Biochemist: The target is a thioredoxin domain-containing protein from Candidatus Veblenbacteria, possibly just one domain of it.

Target sequence: MPITRLETSDDPWQGSPVAPLVIVEFGDFQCPFCKEAAPILKEVLKRYPEAVKFIYRDFPVSSIHSEAITAAEAANCAYKQGKFWQYHDALFERQDDLGSELYLALAQSLRLDTKEFSNCLLQHQTLAEIQSDFSDGVAAGVSGTPAWFVNGRKIEGVLTFELWQKLIDYLIISEFKQKAPQ

Starting 72-residue minibinder: QKIFKELNEEFSKMFDAMMEIGQELLKNGKFPAFKNEEDLRKFLDSMLDLFFEFFNEASGSISLEELLKAAQ

A model of the two together, with the target as the first chain:
Amino acid sequence: MPITRLETSDDPWQGSPVAPLVIVEFGDFQCPFCKEAAPILKEVLKRYPEAVKFIYRDFPVSSIHSEAITAAEAANCAYKQGKFWQYHDALFERQDDLGSELYLALAQSLRLDTKEFSNCLLQHQTLAEIQSDFSDGVAAGVSGTPAWFVNGRKIEGVLTFELWQKLIDYLIISEFKQKAPQ
Amino acid sequence: QKIFKELNEEFSKMFDAMMEIGQELLKNGKFPAFKNEEDLRKFLDSMLDLFFEFFNEASGSISLEELLKAAQ
């Protein structure tokens, strides 16, 4: 399976929907490296508002992160109400407090329908999508989080903003034509 | 503490060393060491793939070490 086809229409995304560069993250809300990477990616999206489409996919390392699956479920329940990215950011900001009390408190603070949110979470309405993301990540060779697929090329770990700039600038020039005056 | 900081600094320098000349040739449209633009792009793609392989190997060692510490 070509790595560039790790993008699905159901996954939450930010940036430009027609961007020449697609970055897919496989992440874990209880992973401290993913927490470290999140604000860096926000700066990347600010720097490249038209060149980058960023997609988040779940890769909960549940063997060592006891809340990773439930946190992903909660974020996807928020996604069903149009608030994935706000919930995503809040989970990383409150990573030390992950637990059932936090998930409801965040839903309340983001003004979600808390009855719908609680039912979604307690009935595991989004678990199958998370399991599918994890399976796809394993099949694609993800071995740790965060893992990034940059137009299908895998890179794992936390990248600084500077390194992101170098990679993105190269990929825009070398693989995809930028509109430039002739 | 940012355990990836030193990795990123080293690989930023490696990226510059491996890729800068090829990027300039692509931008200027001149390919004197290659048959054509396609050959230059194939070479640069190979260099980028190698860069990713080295980075992933180094970062995987860091990630595994941190996971083992967390399990203790």
């Amino acid at each position: 399976m070509p790595i560039t086809r790790l993008e699905t229409s159901d996954d939450p995304w930010q940036g430009s929907p027609v961007a020449p560069l697609v970055i897919v993250e496989f992440g874990d809300f209880q992973c401290p490296f993913c927490k470290e990477a999140a604000p860096i990616l926000k700066e990347v999206l600010k720097r490249y508002p038209e060149a980058v489409k960023f997609i988040y996919r779940d890769f909960p390392v549940s063997s060592i992160h006891s809340e990773a699956i439930t946190a992903a479920e909660a974020a996807n329940c928020a996604y069903k109400q149009g608030k994935f990215w706000q919930y995503h950011d809040a989970l990383f900001e409150r990573q030390d407090d992950l637990g059932s009390e936090l998930y409801l408190a965040l839903a309340q603070s983001l003004r979600l329908d808390t009855k719908e949110f609680s039912n979604c979470l307690l009935q595991h309405q989004t678990l199958a999508e998370i399991q599918s993301d994890f399976s796809d990540g394993v099949a694609a060779g993800v071995s740790g989080t965060p893992a990034w697929f940059v137009n299908g090329r895998k890179i794992e770990g936390v990248l600084t903003f500077e390194l992101w700039q170098k990679l993105i600038d190269y990929l825009i020039i070398s693989e995809f034509k930028q509109k430039a005056p002739q | 503490q940012k355990i990836f900081k030193e990795l990123n600094e080293e690989f930023s320098k490696m990226f510059d060393a491996m890729m800068e000349i090829g990027q300039e040739l692509l931008k200027n449209g001149k390919f004197p060491a290659f048959k054509n633009e396609e050959d230059l792009r194939k070479f640069l793609d190979s260099m980028l793939d190698l860069f990713f392989e080295f980075f992933n190997e180094a970062s995987g060692s860091i990630s595994l070490e941190e996971l083992l510490k967390a399990a203790q």

How does the binder sit?

Structural biologist: All the structures and outcomes here are computed predictions, with no experimental confirmation. Two binder helices lie against the target. The first puts F4 against target F33, hydrogen-bonds through N8 and S12, and reaches the target helix bearing K166 and Y170. The second lays L48, F51, F52 and F55 over a largely hydrophobic surface that includes target I155, L163 and L167.

Biochemist: The first trial swaps G to R at binder position 60, where the glycine has no stable target contact. What happens?

Structural biologist: It scores below the starting design, our initial baseline. The arginine only grazes target S143, and binder F51 loses target L167. The long, charged side chain seems to find no useful partner.

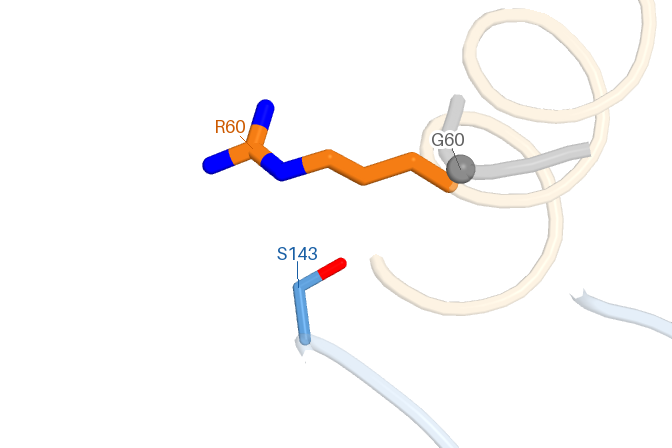
G to R at position 60 near target S143, with the old side chain gray, the new one orange and target residues blue. Here and below, any dashes link polar atoms that lie close in one sampled model; the text counts only contacts that most of the models share.

Biochemist: What about M to L at position 18, a first-helix residue that stays off the target?

Structural biologist: That ranks lower. Leucine makes no contact either. Elsewhere, binder D45 gains a hydrogen bond to target Y170, while binder R41 loses one to target S174. Any effect is presumably indirect, through the binder's own packing.

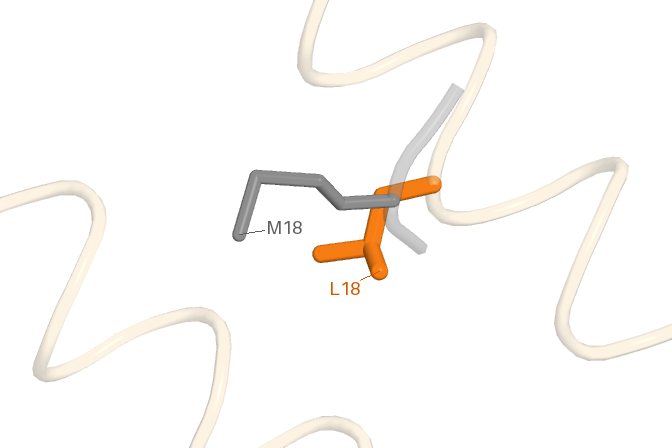
M to L at position 18, with no target residue close enough to draw.

Biochemist: Now two swaps together: M to R at position 19 and L to V at position 44. Both old residues rest on target Y170.

Structural biologist: The pair scores far below the baseline. Valine touches target Y170 and I173, but arginine hardly reaches Y170. Losing hydrophobic cover on that ring may be costly, though neither swap can be blamed individually.

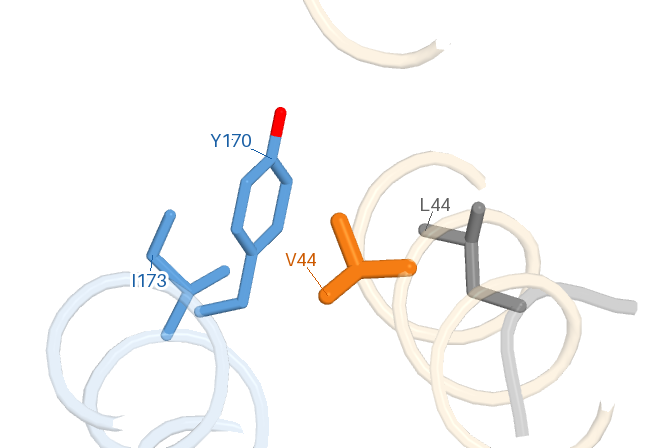
L to V at position 44, beside target Y170 and I173.

Biochemist: And E to Y at position 66, where the glutamate lies against target F33?

Structural biologist: It ranks about level, so it is not kept. Tyrosine touches target P32, F33, I64 and H65, and hydrogen-bonds to H65. The wider contact brings no evident benefit.

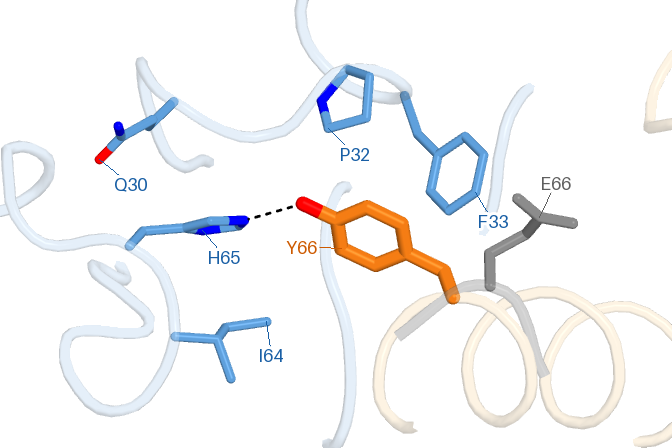
E to Y at position 66, with target P32, F33, I64 and H65.

Biochemist: Binder L48 sits against target R153, Y170 and L171. How does L to F at position 48 fare?

Structural biologist: Far lower than the baseline. Phenylalanine retains only Y170, and binder L44 loses its contact with that residue. The rigid ring probably cannot fit the recess that leucine fills.

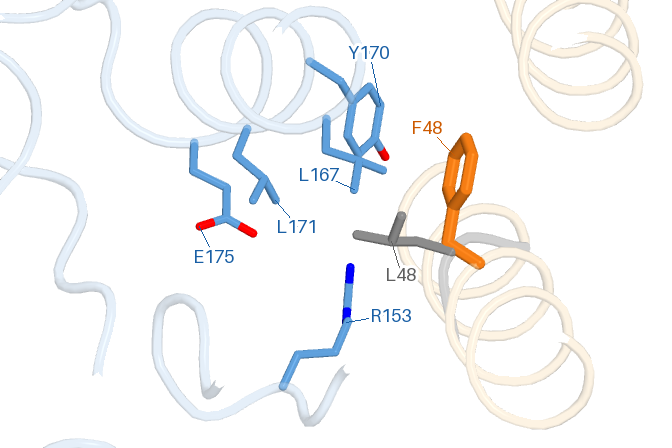
L to F at position 48, among target R153, L167, Y170 and L171.

Biochemist: Next is Q to V at position 23. The glutamine has no lasting contact with the target.

Structural biologist: This scores above the baseline and replaces it. Valine settles against target Y170, one helical turn beyond binder M19. A compact nonpolar group likely extends the hydrophobic cover on the ring.

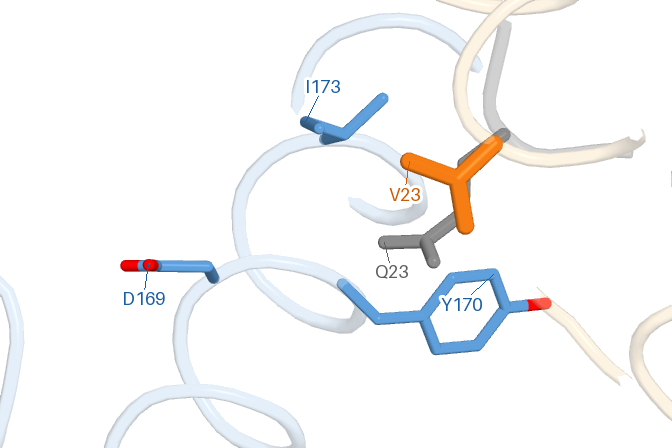
Q to V at position 23, near target D169, Y170 and I173.

Biochemist: What of A to E at position 70, where the alanine has no steady partner on the target?

Structural biologist: The ranking is essentially unchanged, and alanine stays. Glutamate merely brushes target I64 and H65, so its charge probably remains in solvent.

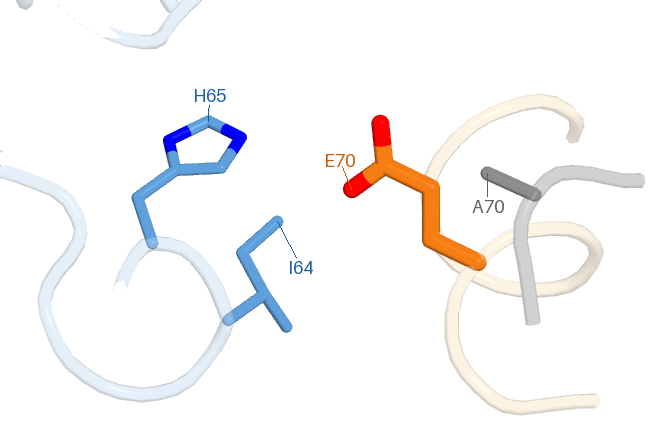
A to E at position 70, near target I64 and H65.

Biochemist: Binder S63 just skims target F33. What does S to I at position 63 do?

Structural biologist: It ranks higher and is carried forward. Isoleucine contacts target F33, G144 and E156, and binder I62 now meets F33 too. The larger nonpolar side chain appears to fill space beside the ring that serine leaves open.

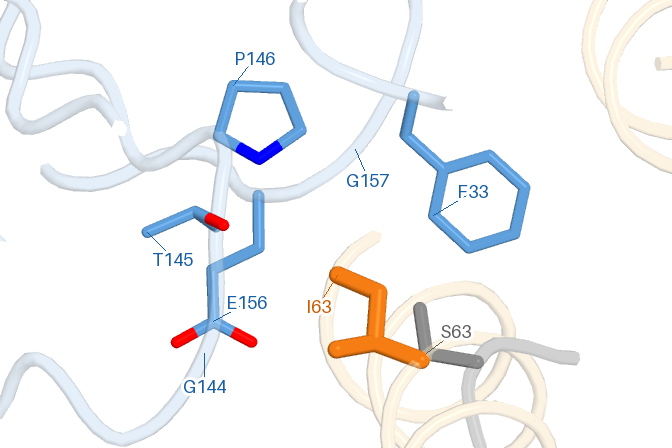
S to I at position 63, with target F33, G144, P146 and E156.

Biochemist: Then F to K at position 15, where the ring leans on target K166 and L167?

Structural biologist: That scores far below the baseline, and the binder can no longer be placed reliably, so its contacts are unknown. Plausibly, lysine removes hydrophobic packing while bringing a positive charge close to target K166.

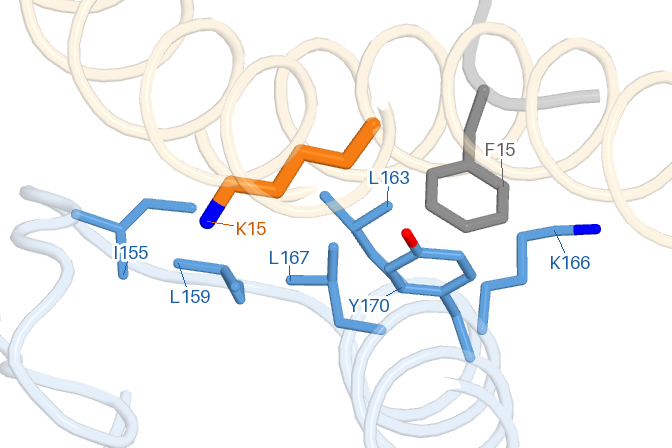
F to K at position 15, overlaid on the earlier design's pose, with target L163, K166, L167 and Y170.

Biochemist: Consider R to K at position 41. In this baseline, the arginine hydrogen-bonds to the backbone of target I173 and S174 and touches K177.

Structural biologist: It scores about the same, and arginine remains. Lysine keeps the bond to S174 but loses the other two partners, suggesting that those edge contacts matter little.

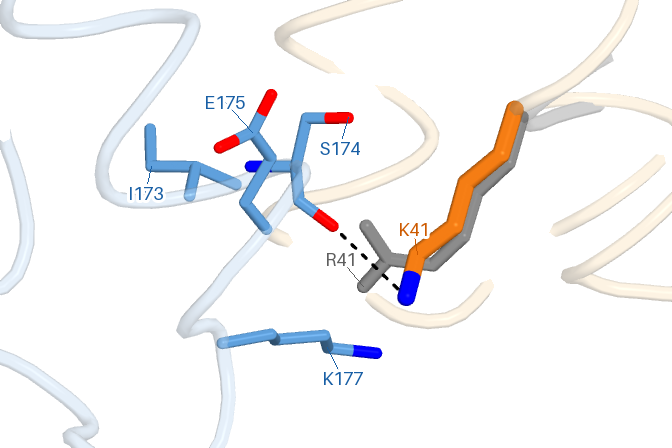
R to K at position 41, by target I173, S174 and K177.

Biochemist: How about A to Q at position 71, which makes only glancing contact with target I64?

Structural biologist: The two rank alike, so the baseline stands. Glutamine scarcely touches I64 either, and this end of the helix is probably too peripheral to gain from it.

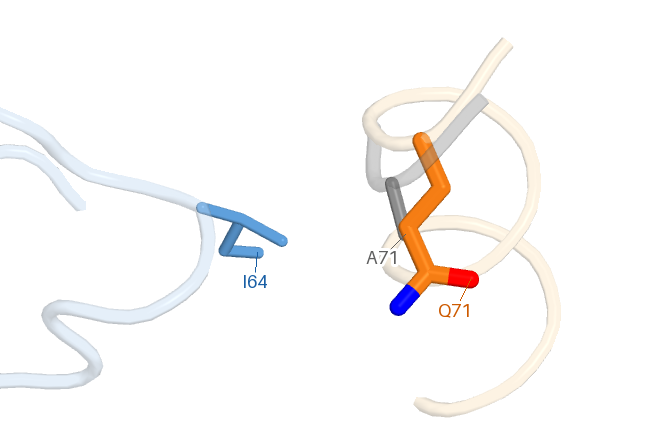
A to Q at position 71, near target I64.

Biochemist: Binder F51 covers target L163 and L167. What comes of F to W at position 51?

Structural biologist: It ties, roughly, and is not adopted. Tryptophan keeps both leucines and adds target I155. The site seems to have room for a bigger ring without rewarding it.

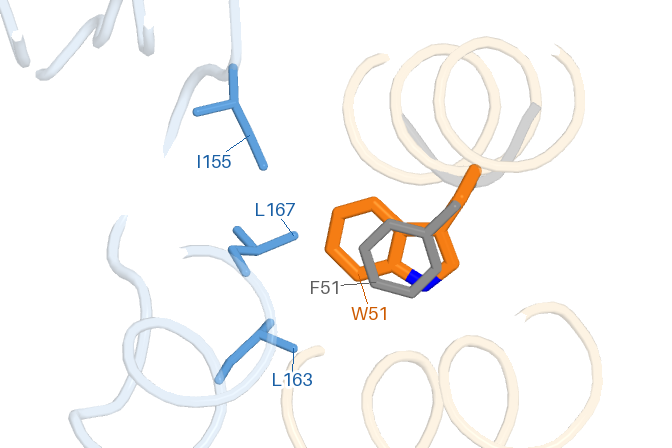
F to W at position 51, against target I155, L163 and L167.

Biochemist: Another trial combines M to K at position 47 with F to L at position 52. The methionine is off the target, while the phenylalanine contacts target R153, K154, I155 and L167.

Structural biologist: Together they score above the baseline, and both are kept. Lysine also stays off the target. Leucine touches only R153 and I155, while binder N56 gains packing against target E156. A smaller side chain may let the helix settle against the target strand, or lysine may suit the binder's surface; the trial cannot separate them.

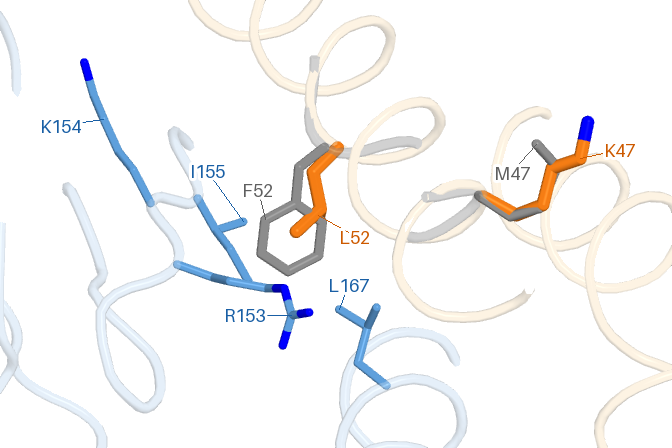
F to L at position 52 and M to K at position 47, with target R153, K154, I155 and L167.

Biochemist: And L to I at position 67, which rests on target I64?

Structural biologist: There is no real change in rank, so leucine stays. Isoleucine holds the same contact, and binder A70 also reaches target I64. Either hydrophobic shape apparently serves.

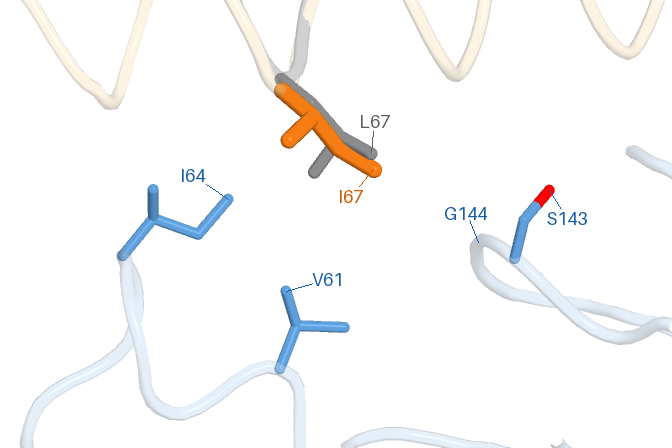
L to I at position 67, with target V61, I64, S143 and G144.

Biochemist: Take G to R at position 22, where the glycine makes no consistent target contact.

Structural biologist: It ranks far lower. Arginine barely meets target I173, binder V23 loses target Y170, and binder L26 and K27 lose their contacts with I173. Glycine's small size probably allows a close approach that arginine obstructs.

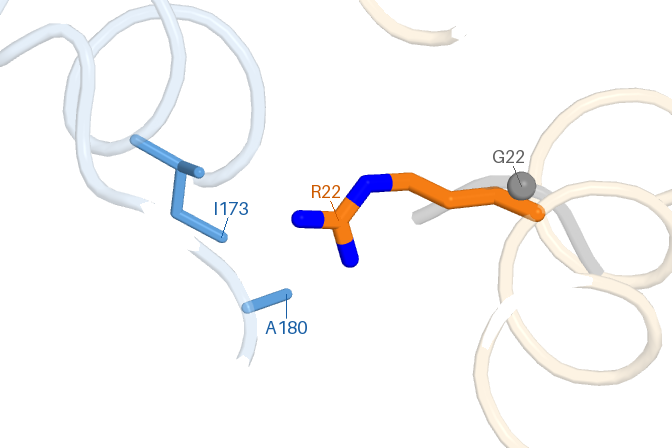
G to R at position 22, near target I173 and A180.

Biochemist: What if G to R at position 22 comes with M to L at position 19, whose methionine lies on target Y170?

Structural biologist: The combination scores far below the baseline, and no trustworthy binding pose emerges. Arginine alone already carries a large penalty, so this says little about leucine, except that it offers no rescue.

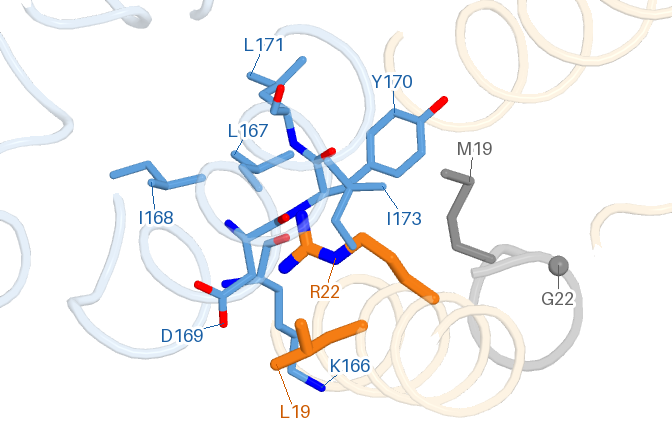
G to R at position 22 and M to L at position 19, overlaid on the earlier design's pose, with target K166, Y170 and I173.

Biochemist: What about F to M at position 15, replacing the ring that contacts target K166 and L167?

Structural biologist: That ranks lower. Methionine keeps both contacts and adds target Y170, but binder N8 loses its hold on target L159 and a hydrogen bond to T160, and binder V23 leaves Y170. Taken with the lysine result, this suggests that hydrophobicity helps here and the ring's shape helps further.

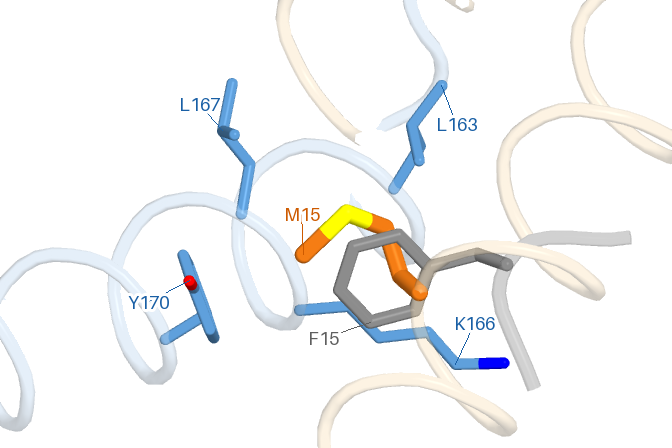
F to M at position 15, with target L163, K166, L167 and Y170.

Biochemist: Which design comes out best overall?

Structural biologist: The one carrying Q to V at position 23, S to I at position 63, M to K at position 47 and F to L at position 52. It ranks far higher than the start, and its interface is predicted with confidence.

Final sequence: QKIFKELNEEFSKMFDAMMEIGVELLKNGKFPAFKNEEDLRKFLDSKLDLFLEFFNEASGSIILEELLKAAQ

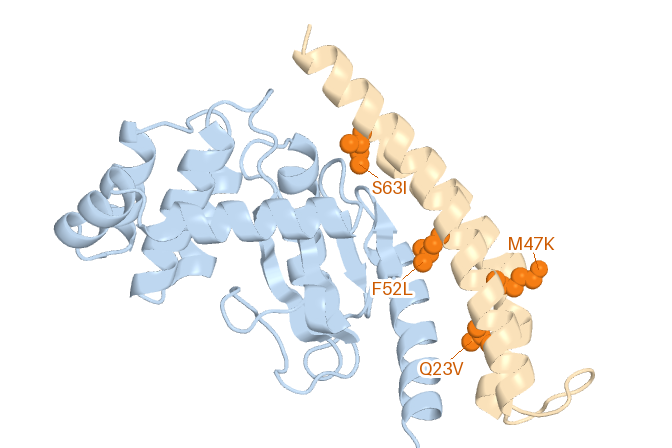
The whole final complex, with the target pale blue, the binder pale orange and side chains that differ from the start as orange spheres.

Biochemist: So what does this target want from a binder?

Structural biologist: The predictions favor close-fitting hydrophobic side chains in three areas. Around target I155, L163 and L167, they favor binder F15, F or W at 51, and F55, with L52 supported only alongside K47. Around target Y170, they favor binder M19, V23, L44 and L48. At target F33, binder I63 joins F4 and I62.

Polar contacts frame these patches, though no trial tests these directly: binder N8, N56 and S59 hydrogen-bond to target backbone, D16 pairs with target K166, and D45 and D49 pair with target R153.

The predictions argue against replacing binder F15, enlarging L48 to a ring, putting arginine in place of G22 or G60, or changing M18 to leucine. Swaps at binder positions 66, 67, 70 and 71 gain nothing, even when they add contacts.